Mutating a minibinder against sulfopyruvate decarboxylase subunit beta

The target is sulfopyruvate decarboxylase subunit beta from a Deltaproteobacteria bacterium.

Target sequence: MTHFEAVQIIARQLTNQIVVSTVGNTNRELYSTKKHNLTLYGVQMSLVTPLALGLAKGIPSRKVIALDGDGSLLMGLGILTTVATNPADNLLIIVLDNGCYAACGWYPTAAGKGTDLAGIASSAGIPEVSTVENPDELSAVLEGYLKKKGPAFIRAKVESAPLREAFEPLPFDALDGTYRFRQALADEGLVEAWHDVTPVHYTFSK

Starting binder sequence: SLSSDEFYALYGIFLFKYPNVDDPEAIELFDAFEAAYEAGDEEAADEVAEEMEERYGVDMREIMSILLNH

This is the structural model for those sequences.
């Protein structure tokens, strides 16, 4: 399946889940498929899954999805052991494994050279782990994992092809995106609203 | 001691759970706490944690307990 097909399947199953999305093509594909207010877009490589774990722990009443890339996960692979030893019932990790650093010029990753990220996740102690290779498998496993106790991990094997589509840029920068996400959490009653009208200056680009 | 991944998870709890941390100085305090903790400087970490609680109502022990389930 293509990377875009995988993202479309994921986006179309979203209702009230919190999503933390990696940088690159994933953001544009996700936004073009569904305007999901509970999505934090454009999280830097290696930060996606750690941040999603924190959100899942801090907001236990909502399913939290880390939508990560194989390159991003490989840059902070120790997070799999942190998830296993600090489990969150509401965490689902989805890795779009195209074997390439799409955000960094299409260089092969260790996953593109044969490293099995799902095998590593299982060996690290994550209890629910699946590899999927086609749309029907992804759809069925995702539907199941959205309903069950996590932490759970999906390796979605996708085509290692460069982005050829010209998606429009997201209509907000990282600061605006973070503020909109935080406000969406508050609108759902999940957290208190941020301290009154004070401008947000923080991003996950540290 | 905590790993870098654990501090990023704590940062997610800190930034999104607490209502008063939209101030740039709140992030500076979190970074100072991390630096003191990584250095093993318990007195400095405690001083920063007290300031975080006083100024922003952030309880760093609560945040760590939420992540680590201790």
């Amino acid at each position: 399946m293509t990377h875009f097909e995988a993202v479309q399947i994921i986006a179309r199953q979203l209702t009230n889940q919190i999503v933390v999305s990696t940088v690159g093509n994933t953001n544009r594909e996700l936004y073009s498929t569904k305007k999901h207010n509970l999505t934090l877009y454009g999280v830097q490589m290696s930060l996606v899954t750690p941040l999603a774990l924190g959100l899942a722990k801090g907001i236990p009443s909502r399913k939290v999805i880390a939508l990560d890339g194989d390159g991003s996960l490989l840059m902070g692979l120790g997070i799999l052991t942190t998830v296993a030893t600090n489990p969150a019932d509401n965490l689902l990790i989805i890795v779009l494994d195209n074997g390439c650093y799409a955000a960094c010029g299409w260089y092969p990753t260790a996953a593109g050279k044969g490293t099995d990220l799902a095998g590593i996740a299982s060996s690290a102690g994550i209890p629910e782990v699946s590899t999927v290779e086609n749309p029907d498998e992804l759809s069925a496993v995702l539907e199941g994992y959205l309903k069950k106790k996590g932490p759970a991990f999906i390796r979605a094997k996708v085509e290692s092809a460069p982005l050829r589509e010209a998606f429009e840029p997201l209509p907000f920068d990282a600061l605006d995106g973070t503020y909109r996400f935080r406000q969406a959490l508050a609108d759902e009653g999940l957290v208190e609203a941020w301290h009154d009208v004070t401008p947000v200056h923080y991003t996950f680009s540290k | 001691s905590l790993s870098s991944d654990e501090f990023y998870a704590l940062y997610g709890i800190f930034l999104f759970k607490y209502p008063n941390v939209d101030d740039p100085e709140a992030i500076e305090l979190f970074d100072a706490f991390e630096a003191a903790y990584e250095a093993g400087d318990e007195e400095a970490a405690d001083e920063v944690a007290e300031e975080m609680e006083e100024r922003y109502g952030v309880d760093m022990r609560e945040i760590m307990s939420i992540l680590l389930n201790h």

All structures and binding effects here are computed, and would need experiments to confirm them.

Given A9E, D23R and L67M, the model expects greatly diminished binding. In the starting binder, Ala9 and Leu67 both rest against target Leu53, and the Leu67 backbone hydrogen bonds to target Lys57, while Asp23 has no lasting contact. The mutant cannot be placed reliably on the target. A charged glutamate may sit poorly beside a leucine, but the three effects cannot be separated. The starting binder remains the working design.

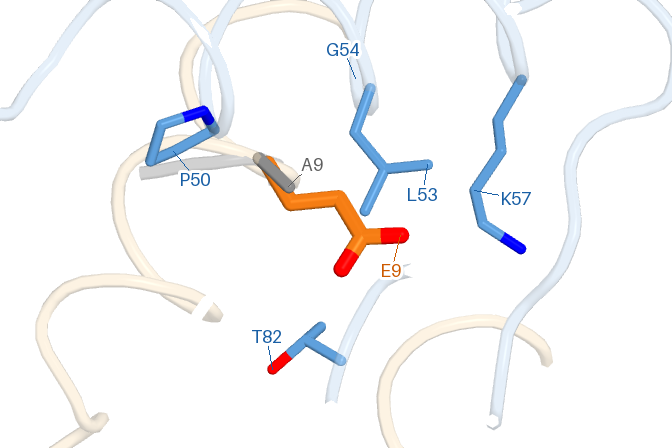
A9E near target Pro50, Leu53 and Gly54, with the old side chain gray, the new one orange and target residues blue. Dashes in these pictures mark polar contacts in a single prediction; the text goes by what most predictions agree on, which may be fewer bonds.

If you make F16V and D22L, predicted binding goes up sharply. In the binder's first helix, Phe16 lies among target Leu40, Leu55, Thr178, Phe181, Arg182, Leu185 and Phe204. The smaller Val16 meets target Gly58, Ile59 and Val191 instead. In the following loop, Asp22 lies against target Trp194, whereas Leu22 lies against target Arg182 and Val200.

The binder's Leu15 gains a backbone hydrogen bond to target Arg182, and its Ile13 and Lys17 reach target Lys57 and Gly58 respectively, although its loop loses hydrogen bonds to target His195. Less bulk at 16 and a nonpolar side chain at 22 may together allow a better seating. This pair is carried into the working design.

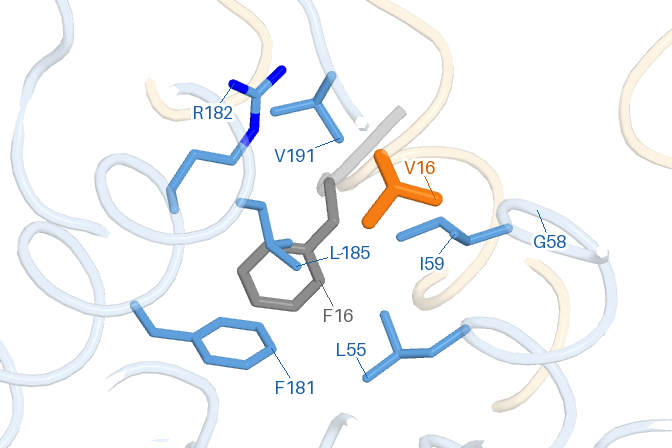
F16V with target Leu55, Gly58, Ile59, Phe181, Arg182 and Val191.

For Y11E, N20T and D23Y, the prediction is strongly unfavorable. Binder Tyr11 only grazes target Thr203, and Glu11 lies against target Phe204, an unpromising partner for a carboxylate. Thr20 gives up the faint contact of Asn20 with target Trp194 and Val197, and position 23 still finds no steady partner. Binder Lys17 and Leu22 also lose target Gly58 and Arg182 respectively, which suggests that the loop is disturbed. The mutations are dropped.

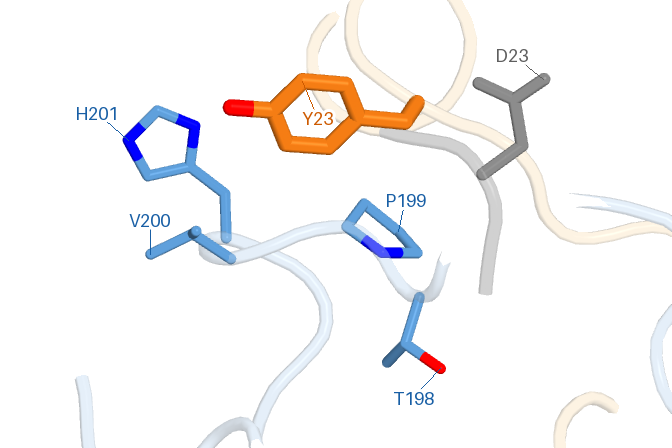
D23Y near target Thr198, Pro199, Val200 and His201.

Modeling suggests that, with L15P and L22M, the binder loses much of its affinity. In the working design, Leu15 contacts target Phe204 and hydrogen bonds through its backbone to target Arg182, which Leu22 also touches. The mutant has no trustworthy bound arrangement. Proline lacks an amide hydrogen and may distort the first helix, though the methionine could contribute too. Neither is kept.

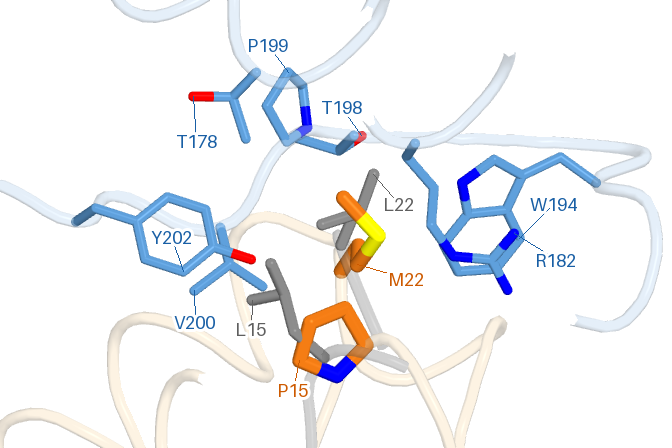
L15P and L22M near target Thr178, Arg182, Trp194 and Val200.

The computed verdict on P19A and L67M is much reduced binding. Binder Pro19 sits against target Glu192, while Ala19 only brushes it and its neighbors. Met67 keeps the backbone hydrogen bond to target Lys57 but trades target Leu53 for polar Asn86, and binder His70 loses its packing on target Pro87. A looser loop and a lost leucine pairing are both plausible costs. The working design stands.

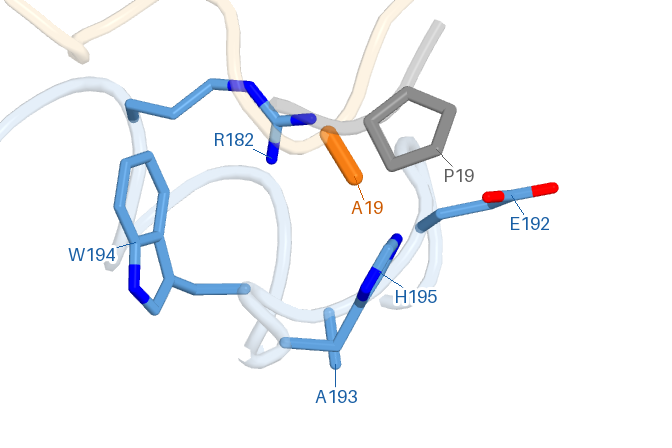
P19A with target Arg182, Glu192, Ala193 and Trp194.

Given D5Q, A9Q and L22M, the model expects binding to be severely diminished. Binder Asp5 touches target Ile79 and hydrogen bonds to its backbone, Ala9 meets target Leu53, and Leu22 meets target Arg182 and Val200. No dependable complex emerges for the mutant, so there are no new contacts to interpret. Crowding at position 9 is one possibility. The set is discarded.

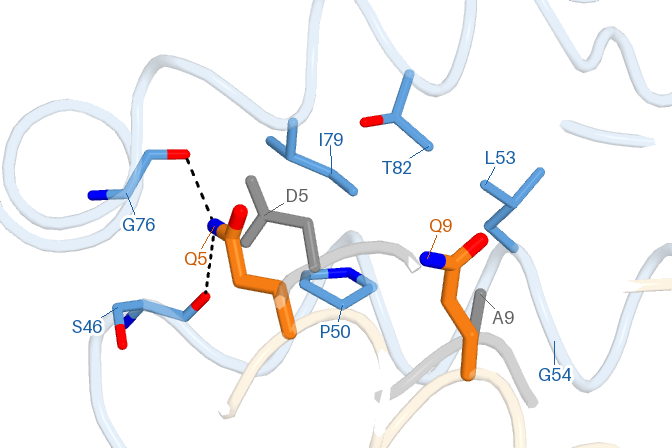
D5Q and A9Q near target Pro50, Leu53, Gly76 and Ile79.

If you make Y8T, I13V and Y56F, predicted binding goes up. Binder Thr8 retains the contacts of Tyr8 with target Leu47 and Pro50, and adds Leu51. Val13 stays against target Gly54 but no longer reaches Lys57, and binder position 56 has no regular target contact in either form. Shorter side chains may let the first helix settle closer, although no single mutation can take the credit. All three enter the working design.

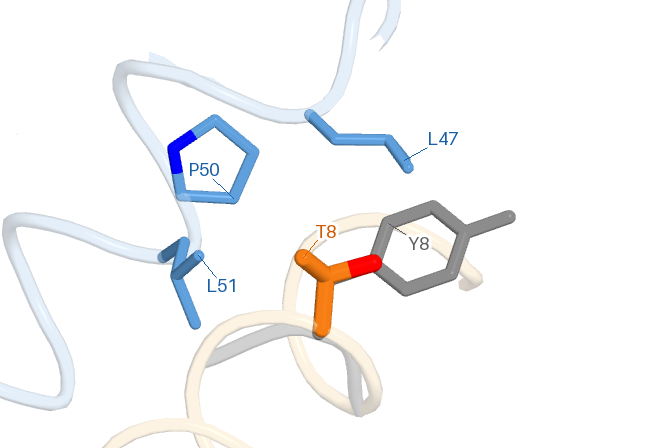
Y8T with target Leu47, Pro50 and Leu51.

For D5Q alone, the prediction is favorable. Binder Gln5 gives up the hydrogen bond from Asp5 to the backbone of target Ile79, but packs against target Pro50 and Gly76 as well as Ile79. Binder Glu6 now touches and hydrogen bonds to target Thr82, and Ala9 shifts from target Leu53 to Pro50. A longer, neutral side chain seems to suit this uncharged patch. The earlier loss involving D5Q may therefore reflect its companion mutations or the different background. Gln5 joins the working design.

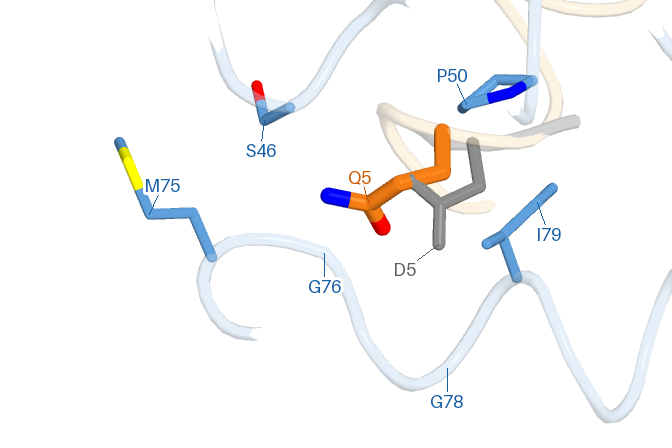
D5Q with target Pro50, Gly76 and Ile79.

Modeling suggests that V21Y and L67H cost the binder a great deal of affinity. Binder Val21 scarcely reaches target Arg182. Tyr21 packs against it and target Trp194, but neighboring Leu22 loses its own Arg182 contact. His67 leaves target Leu53 for Asn86, and Ala9 comes off target Pro50. New hydrogen bonds from binder Gln5 to the backbones of target Ser46 and Gly76 apparently cannot make up for the lost packing. Both mutations are set aside.

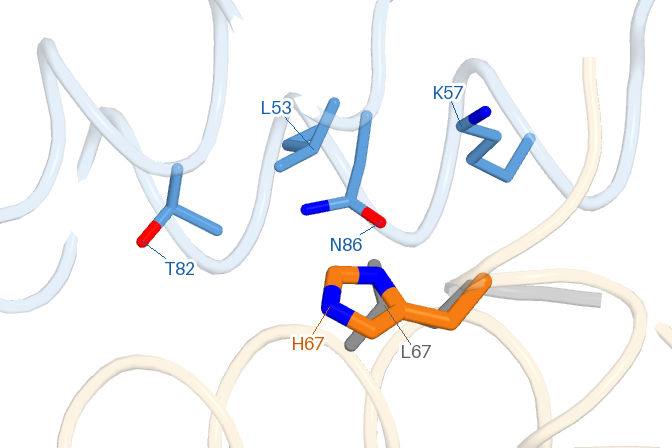
L67H with target Leu53, Lys57, Thr82 and Asn86.

The modeled verdict on P19E, I66W and L67T is sharply reduced binding. Binder Pro19 rests on target Glu192 and His195, whereas Glu19 brings a negative charge close to Glu192, where repulsion is likely. In the fourth helix, Trp66 only skims target Lys57, against which Ile66 packs, and Thr67 loses target Leu53. Binder Glu6 and Ala9 also part from target Thr82 and Pro50 respectively. Any of the three mutations could contribute, and none is retained.

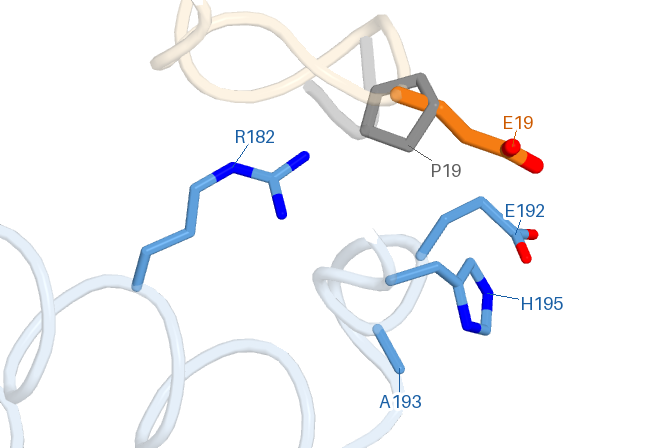
P19E with target Arg182, Glu192 and His195.

Given H70N, the model expects essentially unaltered binding. The binder's terminal His70 only brushes target Lys57 and Pro87, and Asn70 is just as tentative with these and target Thr85 and Asn86. This position appears to carry little of the interface. The working design keeps histidine.

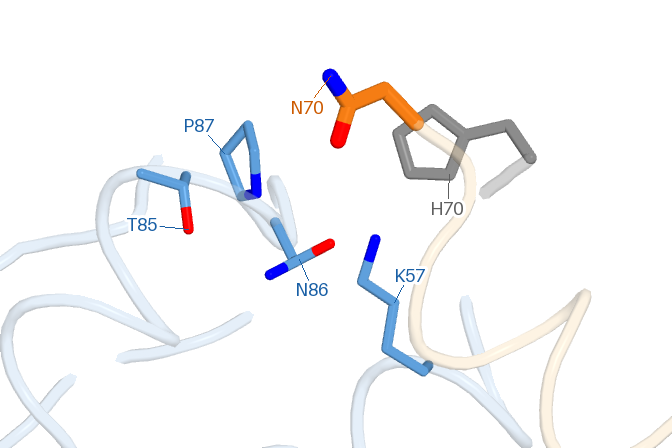
H70N near target Lys57, Thr85, Asn86 and Pro87, with the old binder overlaid on the new pose.

If you make F33Y, predicted binding stays about where it is. Position 33 lies in the binder's second helix, and neither ring makes sustained contact with the target, so the added hydroxyl presumably has nothing to offer the interface. Phe33 stays.

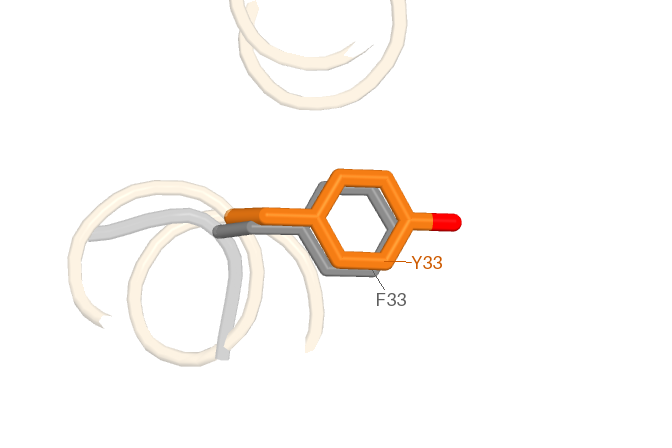
F33Y, with no target residue near enough to be drawn.

For I66V and L68F, the prediction is no appreciable effect. Binder Val66 packs against target Lys57 as Ile66 does, and position 68 only grazes target Asn86 with either side chain. A smaller branched residue seems sufficient at 66. With no clear gain, the working design is unchanged.

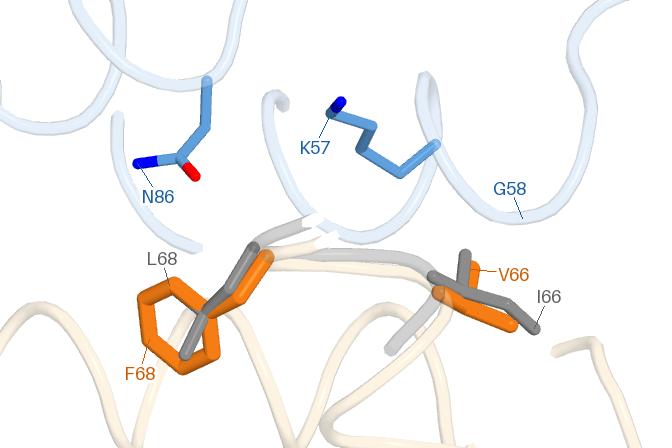
I66V and L68F near target Lys57, Gly58 and Asn86.

Modeling suggests that, with N20G and L67F, the binder loses affinity. Gly20 lacks the hydrogen bond that binder Asn20 now makes to the backbone of target His195, and Pro19 loses His195 too. Phe67 keeps target Leu53 and extends to target Thr82 and Asn86. Binder Gln5 gains hydrogen bonds to the target backbone, but Glu6 loses its bond to Thr82 and Ala9 leaves target Pro50. The ring may nudge the first helix, while glycine may slacken the loop. The pair is not adopted.

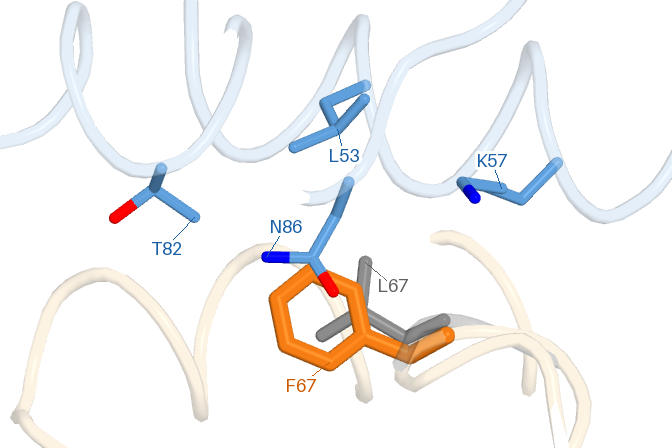
L67F with target Leu53, Lys57, Thr82 and Asn86.

The computed verdict on E34A, L67F and H70N is reduced binding. Binder position 34 has no steady target partner before or after, and position 70 remains peripheral. Phe67 touches target Leu53 and Asn86, with a backbone hydrogen bond to target Lys57. Again binder Gln5 gains hydrogen bonds while Glu6 loses its bond to target Thr82 and Ala9 loses target Pro50. Since this pattern accompanies both Phe67 mutants and H70N alone is neutral, the ring is the likeliest cause. The working design is kept.

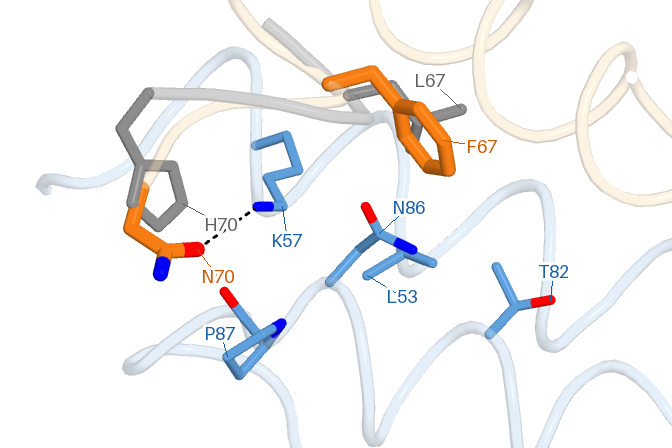
L67F and H70N near target Leu53, Lys57, Asn86 and Pro87.

Given T8R, Y11E and I66L, the model expects far weaker binding. Binder Thr8 nestles against target Leu47, Pro50 and Leu51, whereas Arg8 holds only Leu47. Glu11, like Tyr11, hardly reaches target Leu51, and Leu66 has only a glancing contact with target Lys57. Binder Gln5 loses its packing on target Ile79, and Glu6 its hydrogen bond to target Thr82. Charges beside this nonpolar patch may unseat the first helix, though I66L could share the blame. All three are dropped.

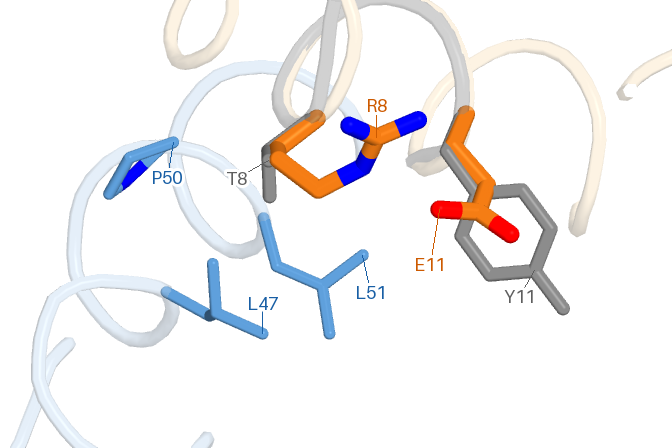
T8R and Y11E near target Leu47, Pro50 and Leu51.

If you make E6Y, A9T and L22Q, predicted binding goes down steeply. Binder Tyr6 loses the hold of Glu6 on target Thr82. Thr9 hydrogen bonds to the backbone of target Pro50, but its packing moves from Pro50 to target Leu53. In the working design, Leu22 lies against target Thr178, Tyr179 and Arg182, with a backbone hydrogen bond to Tyr179. Polar Gln22 gives these up for target Trp194. Binder Gln5 gains hydrogen bonds but loses packing on target Ile79. The lost anchors probably outweigh the additions, and the mutations are not kept.

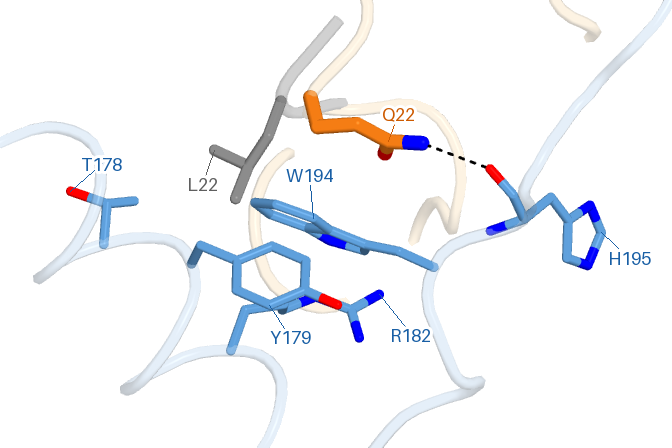
L22Q with target Thr178, Tyr179, Arg182 and Trp194.

The best design overall carries D5Q, Y8T, I13V, F16V, D22L and Y56F. It has a confidently modeled interface and is predicted to bind far better than the starting binder.

Final binder sequence: SLSSQEFTALYGVFLVKYPNVLDPEAIELFDAFEAAYEAGDEEAADEVAEEMEERFGVDMREIMSILLNH

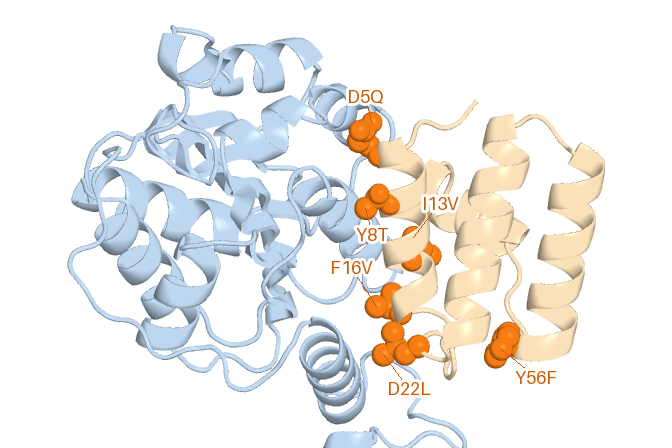
The whole final complex, with the target pale blue, the binder pale orange and side chains that differ from the start as orange spheres.

Against this target, the predictions favor a first helix with compact side chains: Thr8 against target Leu47, Pro50 and Leu51, Ala9 against Pro50, Val13 against Gly54, and Val16 against Gly58, Ile59 and Val191. Near the start of that helix, they favor neutral Gln5 beside target Gly76 and Ile79, and Glu6 as a hydrogen bond partner for target Thr82. Only the preference at position 5 rests on a single-mutation gain. The others are inferred from combinations.

Further along, the favored binder offers the backbones of Leu15 and Tyr18 to target Arg182, Pro19 to target Glu192 and His195, Asn20 to the His195 backbone, and nonpolar Leu22 to target Thr178, Tyr179 and Arg182. Its fourth helix presents isoleucine or valine at 66 to target Lys57, and leucine at 67 to target Leu53. Binder positions 33, 68 and 70 appear tolerant of the changes tried.

The predictions argue against charges at binder positions 8, 9 and 11, larger residues at 9, proline at 15, an acid facing target Glu192, and replacing Leu22 or Leu67. Extra hydrogen bonds do not rescue predicted binding in mutants that lose the surrounding packing.